The target is the SAM domain of the inactive protein tyrosine kinase pTKL from Plasmodium falciparum.

Target sequence: WSLREVIQWLMLCNVPVKWLISFYKNNITGDKLKYININTIRNELGIIAYGHAIKILQLIKNLQVM

Starting antibody Fv, numbered sequentially along each chain: VH: QVQLVESGGGVVQPGRSLRLSCASSGFIDDFDPIHWVRQPPGKGLEWVAFIIPAIRITYYSDSVKGRFTISRDNSKNTVYLQMNSLRAEDTALYYCARDSDESGDTDELAYWGQGTLVTVSS VL: EIVLTQSPSSLSASVQDRVTITCRASQVVDNFLAWFQQKPGKAPKLLIYAASNLQSGVPSRFRGSGSGTDFTLTISSLQPEDFATYYCQQQFTQAGTFGGGTKVDIK

Computed backbone of the complex, before any changes:
């Protein structure tokens, strides 16, 4: 999974624009998605409200089940 | 400080095309989105589209999707709004606005140009 | 699409009055809500970001509050320069929609 593919996936999920930028700036490729947890989202990606952090984790888990 | 100047507005007939420009000056993070926001005369603000210039990601409102296209000039701090198949309801003052460099939280449109007027009239 | 409903659509108030404007979102937007002031012939000016944070250079009489779906802009002591139209905007989704605006007239 390239960085561009992760960004395109986030756009399809209709996430806030700042999430796209944060994922891009932190180089969140498909390999890194496996290790993302609520602390990563809130503390390293920096801007995500608790409800958004849960939404991102759920989207990532759904992707990984495939 | 960041300054934005819109240009390219004018009077055009329905079905015609027009290209607006948004020139940025000052210190600019190319990851900060640039938005187009329009305001019909005597009415409220309507979000039109954005671009994230560094990665050329664009998104459009349903009212303009398929008719409007945002692009950028690599050699200039300039973003363009190509408006095709113009309709009377596209008549508005068009602003470009840029996010603040206070990223990492919620971002807001801190920098605005003065607007450029587009009138679509037969 | 998230719809923002502002109320009232207009009001008249006297200098030094406390003015309250509301913005209600059709879905949860957490704190991804901004308030703007626009004077005739001028571009909008950002007042409040993230629901409650005062933008630099904005007088402390402006206060934002609320979260989720219900938000309020309060002007604690209205001044003559506060005659303007006020808009809320959400950026919870990629389509950053605006409220319909509230016009504040100074008596």
């Amino acid at each position: 999974w390239s960085l561009r593919e992760v960004i395109q996936w986030l756009m399809l999920c209709n996430v806030p624009v700042k999430w796209l930028i944060s994922f891009y700036k932190n180089n969140i490729t498909g390999d890194k998605l496996k290790y993302i947890n609520i602390n990563t989202i809130r503390n390293e990606l920096g801007i995500i409200a608790y409800g958004h952090a849960i939404k991102i984790l759920q989207l990532i888990k759904n992707l990984q089940v495939m | 400080q960041v300054q934005l100047v819109e240009s390219g507005g004018g009077v055009v007939q329905p079905g015609r095309s027009l290209r607006l420009s948004c020139a940025s000056s000052g210190f600019i993070d190319d990851f900060d989105p640039i938005h187009w926001v329009r305001q019909p005369p005597g009415k409220g603000l309507e979000w039109v589209a954005f671009i994230i210039p560094a990665i050329r990601i664009t998104y459009y409102s349903d009212s303009v999707k398929g008719r409007f296209t945002i692009s950028r000039d690599n050699s200039k701090n300039t973003v363009y709004l190509q408006m095709n198949s113009l309709r009377a309801e596209d008549t508005a003052l068009y602003y470009c606005a840029r996010d603040s460099d206070e990223s990492g939280d919620t971002d807001e449109l801190a920098y605005w140009g003065q607007g450029t007027l587009v009138t679509v009239s037969s | 699409e998230i719809v923002l409903t502002q109320s009232p659509s207009s009001l008249s108030a006297s200098v030094q009055d406390r003015v309250t404007i509301t913005c209600r979102a059709s879905q949860v937007v957490d704190n991804f809500l901004a308030w703007f002031q626009q004077k005739p012939g001028k571009a909008p000016k950002l007042l409040i970001y993230a629901a409650s944070n005062l933008q630099s250079g904005v007088p402390s009489r402006f206060r934002g509050s609320g979260s989720g779906t219900d938000f309020t802009l309060t002007i604690s002591s209205l001044q003559p320069e506060d005659f303007a139209t006020y808009y809320c905007q959400q950026q919870f989704t990629q389509a950053g929609t605006f409220g319909g605006g509230t016009k504040v007239d100074i008596k």

All structures and binding effects here come from evaluating computer models, and none is measured.

Round 1. What do heavy S100→Q, light F32→Y and light F92→L do to the starting design, our first reference? F32 in CDR-L1 rests on target P16 and H52, while S100 grazes target K18 and F92 skims the target's N14–P16 loop.

Prediction: Affinity is about unchanged, so the reference stays. Y32 adds hydrogen bonds to target W19 and H52, L92 remains marginal, and Q100 makes no lasting contact. Extra hydrogen bonds need not help, since they often just replace bonds to water.

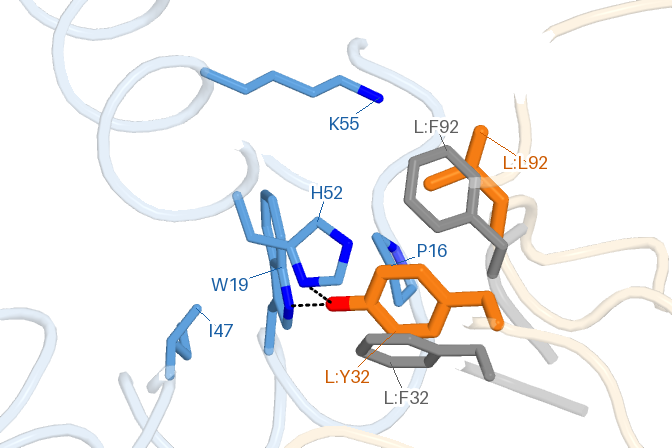
Light F32→Y and F92→L near target P16, W19 and H52, with old side chains gray, new ones orange and target residues blue. The close-ups each come from a single predicted structure, whose polar contacts are dashed; some don't hold up in repeat predictions, and the text doesn't count them.

Round 2. How about heavy F31→W, S100→T and D105→E? F31 in CDR-H1 covers target I21, Y24 and K25, S100 brushes target K18, and D105 in CDR-H3 lies against target I47.

Prediction: The variant ties with the reference and is set aside. W31 and T100 repeat the old contacts. The longer E105 hydrogen-bonds to the backbone of target I48 and A49, but heavy D29 loses its salt bridge to target K25, possibly offsetting the gain.

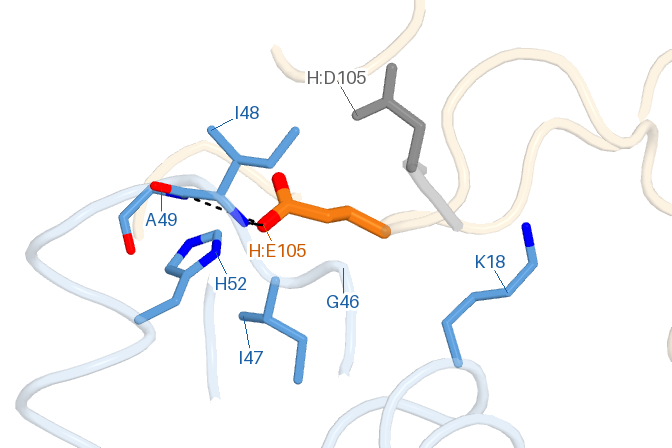
Heavy D105→E beside target I47, I48 and A49.

Round 3. What if heavy F31→T alone replaces the ring on target I21, Y24 and K25 with a small polar group?

Prediction: Expected affinity holds steady, and F31 stays. T31 gives up target I21 but keeps the other contacts and hydrogen-bonds to K25, suggesting that this position does not require a ring.

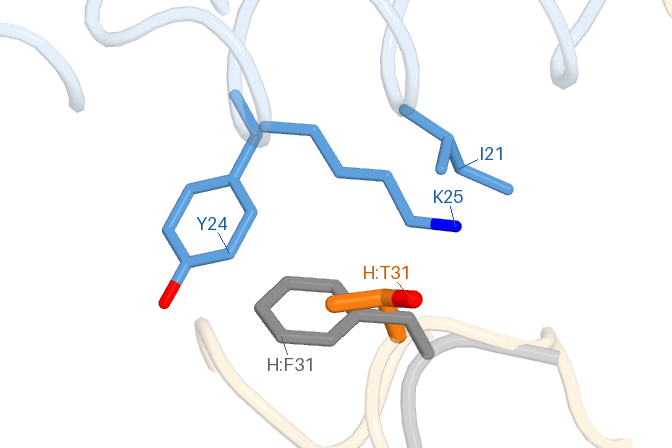
Heavy F31→T with target I21, Y24 and K25.

Round 4. What follows from heavy D107→N and light T93→S? D107 hardly reaches target K18, and T93 in CDR-L3 leans on target N14.

Prediction: The designs are level in silico, and neither edit is kept. N107 grazes target V17 and K18, and S93 only brushes N14 and V15. The lost charge and methyl group apparently matter little.

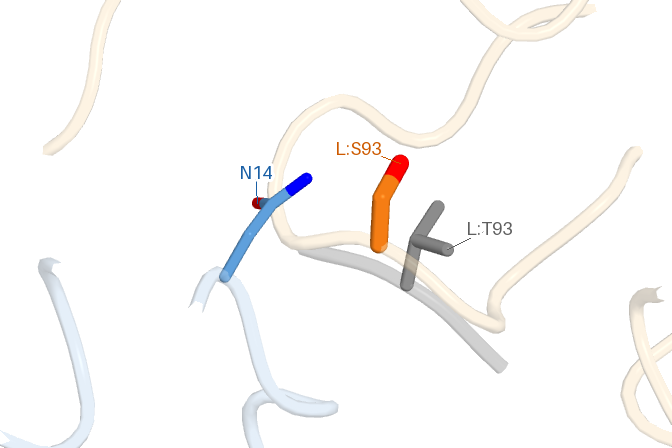
Light T93→S beside target N14.

Round 5. How do heavy F50→H, heavy D105→I and light T93→M fare? The old residues sit against target V17, I47 and N14, respectively.

Prediction: This variant comes out behind and is dropped. It yields no reliable bound structure, so its contacts cannot be read. A more polar ring may suit hydrophobic V17 poorly, but the edits cannot be separated.

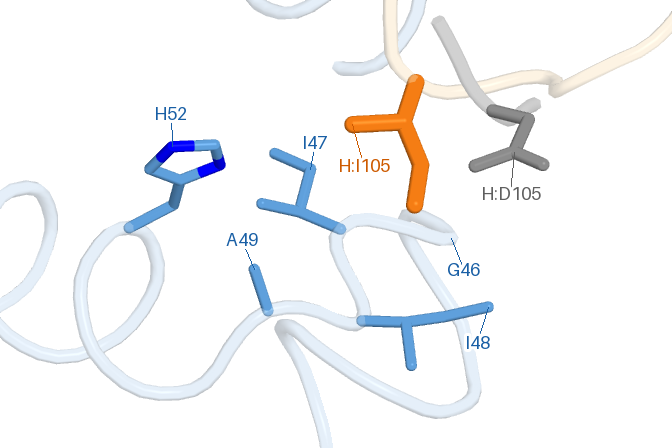
Heavy D105→I near the target's G46–A49 loop and H52.

Round 6. What comes of heavy E102→S, heavy S103→D and light F92→S? E102 has no stable target partner, S103 grazes target K18, and F92 skims target N14–P16.

Prediction: Computed affinity rises, and this becomes the reference. S102 now brushes target K18, D103 has no lasting contact, and S92 is as peripheral as F92 was. The contacts do not explain the gain.

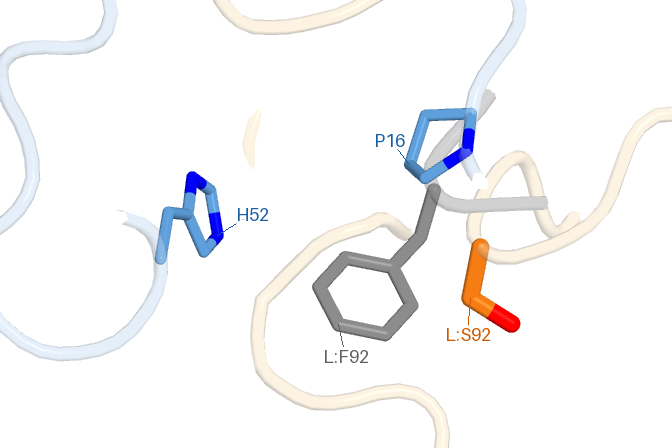
Light F92→S near target P16 and H52.

Round 7. What happens with heavy F50→L, heavy D105→G and light T93→V? F50 meets target V17, and T93 meets target N14. In this reference, D105 touches target I47 and hydrogen-bonds to W19, H52 and the backbone of I48 and A49.

Prediction: The variant is predicted to bind more weakly and is discarded. Its placement on the target is uncertain. Glycine cannot make aspartate's side-chain hydrogen bonds, a plausible cost, although the same three positions changed together in round 5 and any could be responsible.

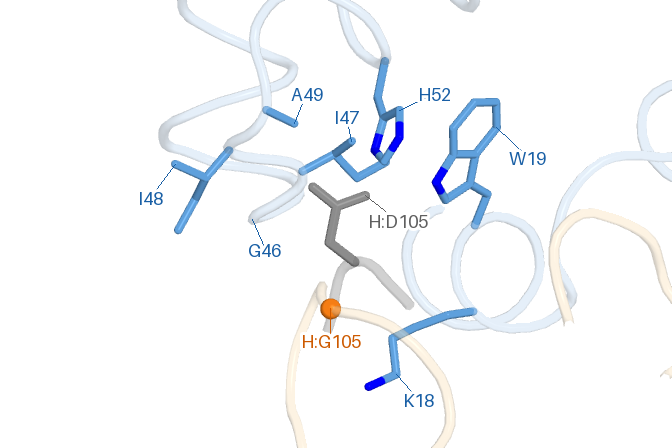
Heavy D105→G with target W19, I47, I48, A49 and H52.

Round 8. Does heavy S102→L make a difference where serine just brushes target K18?

Prediction: Modelled affinity hardly moves, so S102 remains. Leucine finds no steady partner, and a hydrophobic side chain presumably offers little without a surface to bury against.

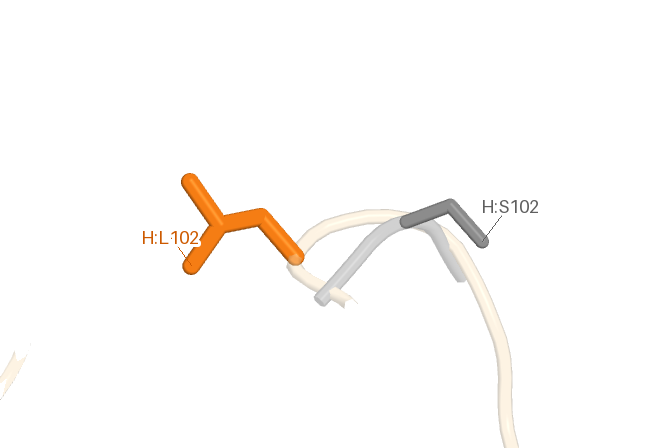
Heavy S102→L, with no target residue close enough to draw.

Round 9. What does heavy I52→M do in CDR-H2, where isoleucine sits on target V17 and I21?

Prediction: This edit is expected to reduce affinity and is rejected. No dependable pose emerges. Methionine is also hydrophobic, so its length and flexibility may be the problem on a patch that suits compact, branched side chains.

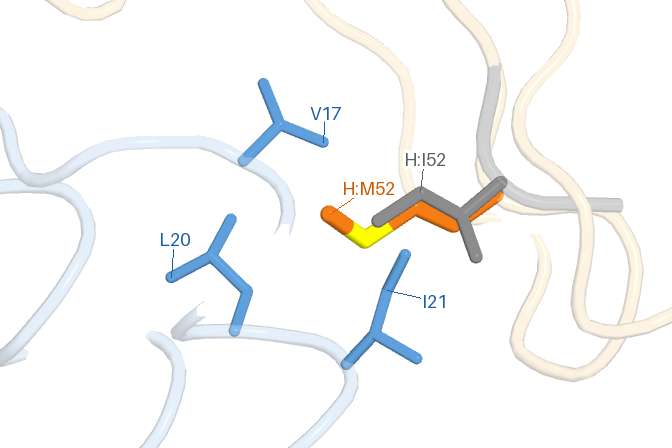
Heavy I52→M, overlaid on the earlier design's pose, with target V17, L20 and I21.

Round 10. How do heavy I57→M, heavy D101→Y and light Q94→V compare with the reference? I57 contacts target I7 and M11, and D101 grazes target K18. Q94 lies against target M11 and V17, hydrogen-bonding to M11's backbone and, through its own backbone, to N14.

Prediction: The variant falls far behind and is abandoned. With no trustworthy pose, the cause is unclear, though both binder residues touching target M11 have changed.

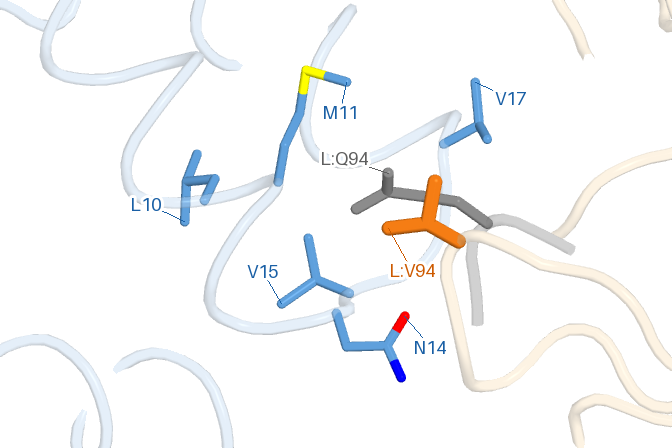
Light Q94→V with target M11, N14, V15 and V17.

Round 11. What about light Q94→L alone, at that same position by target M11, N14 and V17?

Prediction: It outperforms the reference in silico and replaces it. L94 loses glutamine's bond to the target backbone but packs against M11, N14 and L20, keeping its own backbone bond to N14. Burying a nonpolar side chain here seems worth more than the lost hydrogen bond.

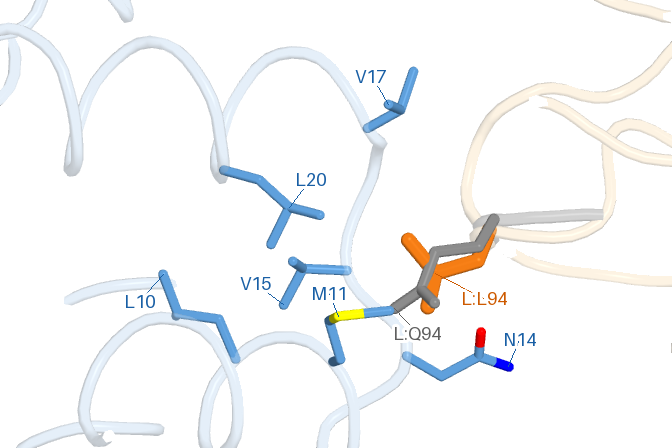
Light Q94→L with target M11, N14, V17 and L20.

Round 12. Where do light D30→G and S92→P lead? D30 forms a salt bridge with target K55, and S92 skims target N14–P16.

Prediction: Expected affinity falls sharply, and the reference stands. G30 loses hold of the target, P92 stays marginal, and light F32 leaves target P16. New backbone contacts from heavy D105 to target I48 and A49 do not compensate. The missing salt bridge, a proline-distorted CDR-L3, or both could be responsible.

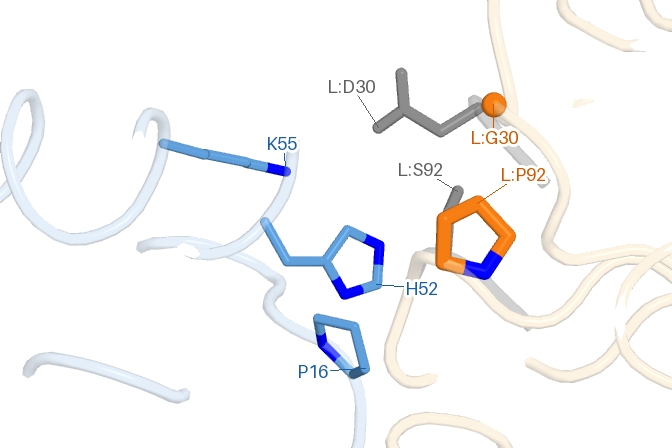
Light D30→G and S92→P with target P16, H52 and K55.

Round 13. What is the effect of heavy G104→P with light N31→D? G104 scarcely meets target K18, while N31 hydrogen-bonds to target H52.

Prediction: The pair is predicted to bind more tightly and gives the new reference. P104 nestles against target K18, S22, G46 and I47, its backbone bonding to W19. D31 keeps the H52 bond, and heavy D101 gains a salt bridge to target K18. Proline may fill space and stiffen CDR-H3, though D31's charge could also contribute.

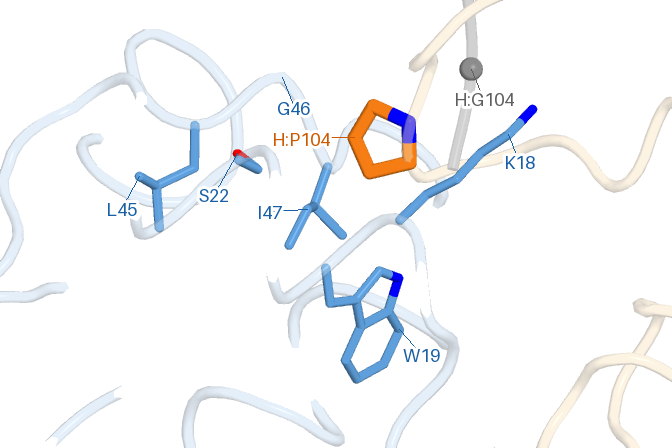
Heavy G104→P with target K18, W19, S22, G46 and I47, the old binder overlaid on the new pose.

Round 14. What results from heavy I52→V, I57→V and D107→S? I52 now touches target V17, L20 and I21, I57 touches target I7 and M11, and D107 grazes target K18.

Prediction: The variant comes out ahead and becomes the reference. V52 retains only target I21, V57 only M11, and S107 stays marginal. Heavy I55 gains target L20, while heavy D101 loses its salt bridge. Smaller side chains might let CDR-H2 settle better, but the contacts offer no clear explanation.

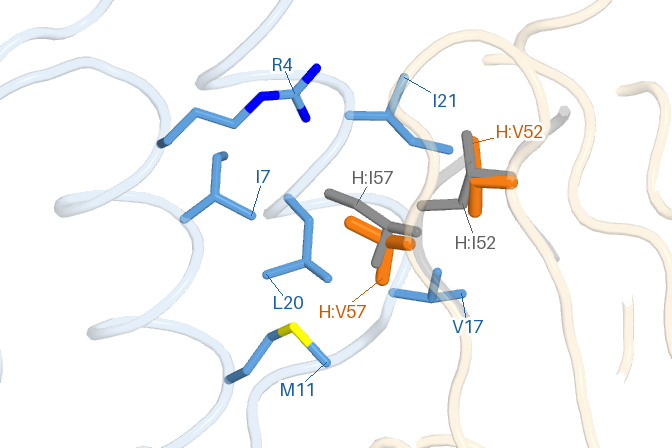
Heavy I52→V and I57→V with target I7, M11, V17, L20 and I21.

Round 15. How does light L94→V fare? Leucine lies against target M11 and N14, with a backbone bond to N14.

Prediction: Computed affinity drops steeply, so L94 stays. V94 keeps target N14 and adds a backbone bond to V15, but loses M11, which heavy Y59 now touches. Valine seems too short to reach M11 as glutamine and leucine do, which may also help explain round 10.

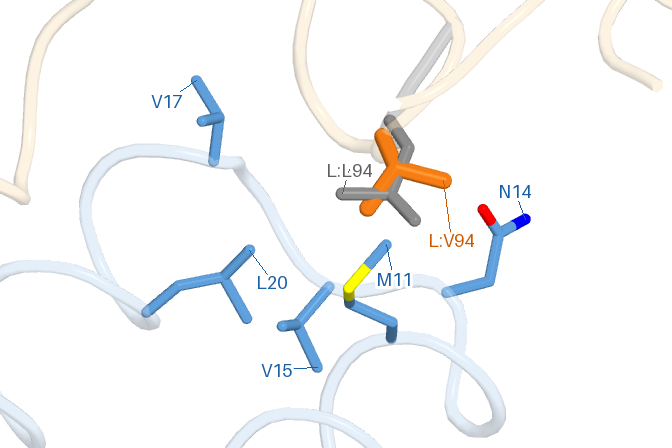
Light L94→V with target M11, N14 and V15.

Round 16. What do heavy F31→D and light Q91→R bring? F31 covers target I21, Y24 and K25, and Q91 grazes target P16.

Prediction: The pair underperforms in silico and is not kept. Heavy D31 forms a salt bridge with target K25 but leaves Y24, R91 only brushes target P16 and V17, and heavy D105 loses packing against target A49 and H52. Both tolerated replacements at heavy 31 kept Y24, so losing it may matter, as may arginine's bulk and charge.

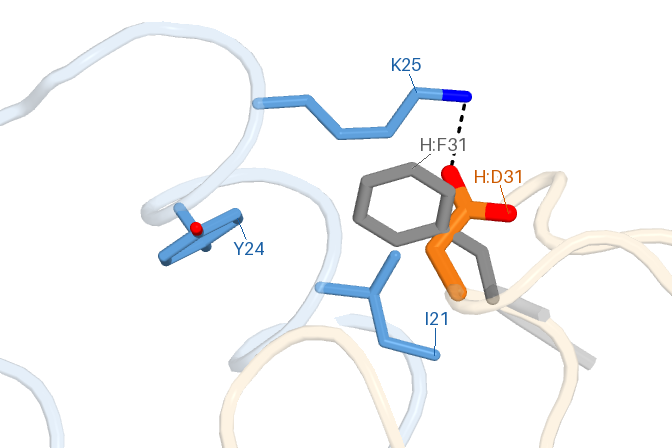
Heavy F31→D with target I21, Y24 and K25.

The best design overall comes from round 14 and carries the edits of rounds 6, 11, 13 and 14. It is far ahead of the start in the prediction, with a moderately confident interface.

Final design: VH: QVQLVESGGGVVQPGRSLRLSCASSGFIDDFDPIHWVRQPPGKGLEWVAFIVPAIRVTYYSDSVKGRFTISRDNSKNTVYLQMNSLRAEDTALYYCARDSDSDPDTSELAYWGQGTLVTVSS VL: EIVLTQSPSSLSASVQDRVTITCRASQVVDDFLAWFQQKPGKAPKLLIYAASNLQSGVPSRFRGSGSGTDFTLTISSLQPEDFATYYCQQQSTLAGTFGGGTKVDIK

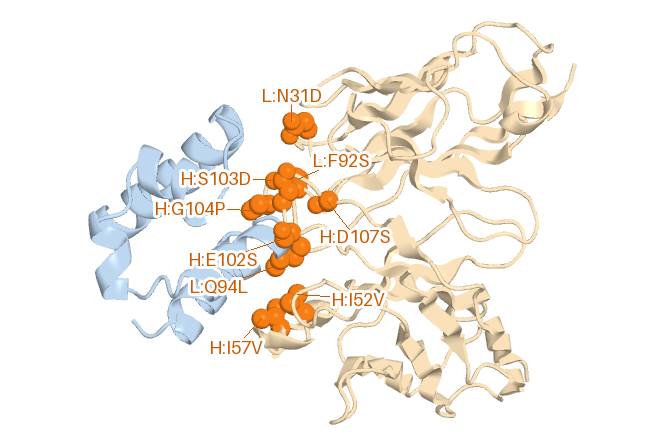
The final complex, with the target pale blue, the binder pale orange and side chains changed from the start as orange spheres.

Against the target's hydrophobic helical surface of M11, V17, L20, I21 and Y24, the predictions favor well-fitted nonpolar side chains. The clearest case is leucine at light 94, reaching target M11. Compact, branched residues suit heavy 52 and 57, alongside heavy F50 and I55, while heavy 31 tolerates several sizes.

Near target K18, H52, K55 and the I47–A49 loop, the favored design offers acids and hydrogen-bond partners: heavy D99 and D105, and light D30 and D31. Heavy P104 packs between target K18 and that loop. Support for these residues comes from modelled contacts and combined edits, so it is less direct.

The predictions argue against valine at light 94 and methionine at heavy 52. More tentatively, they discourage removing the acids at heavy 105 and light 30, replacing heavy F50, or placing proline at light 92 or arginine at light 91.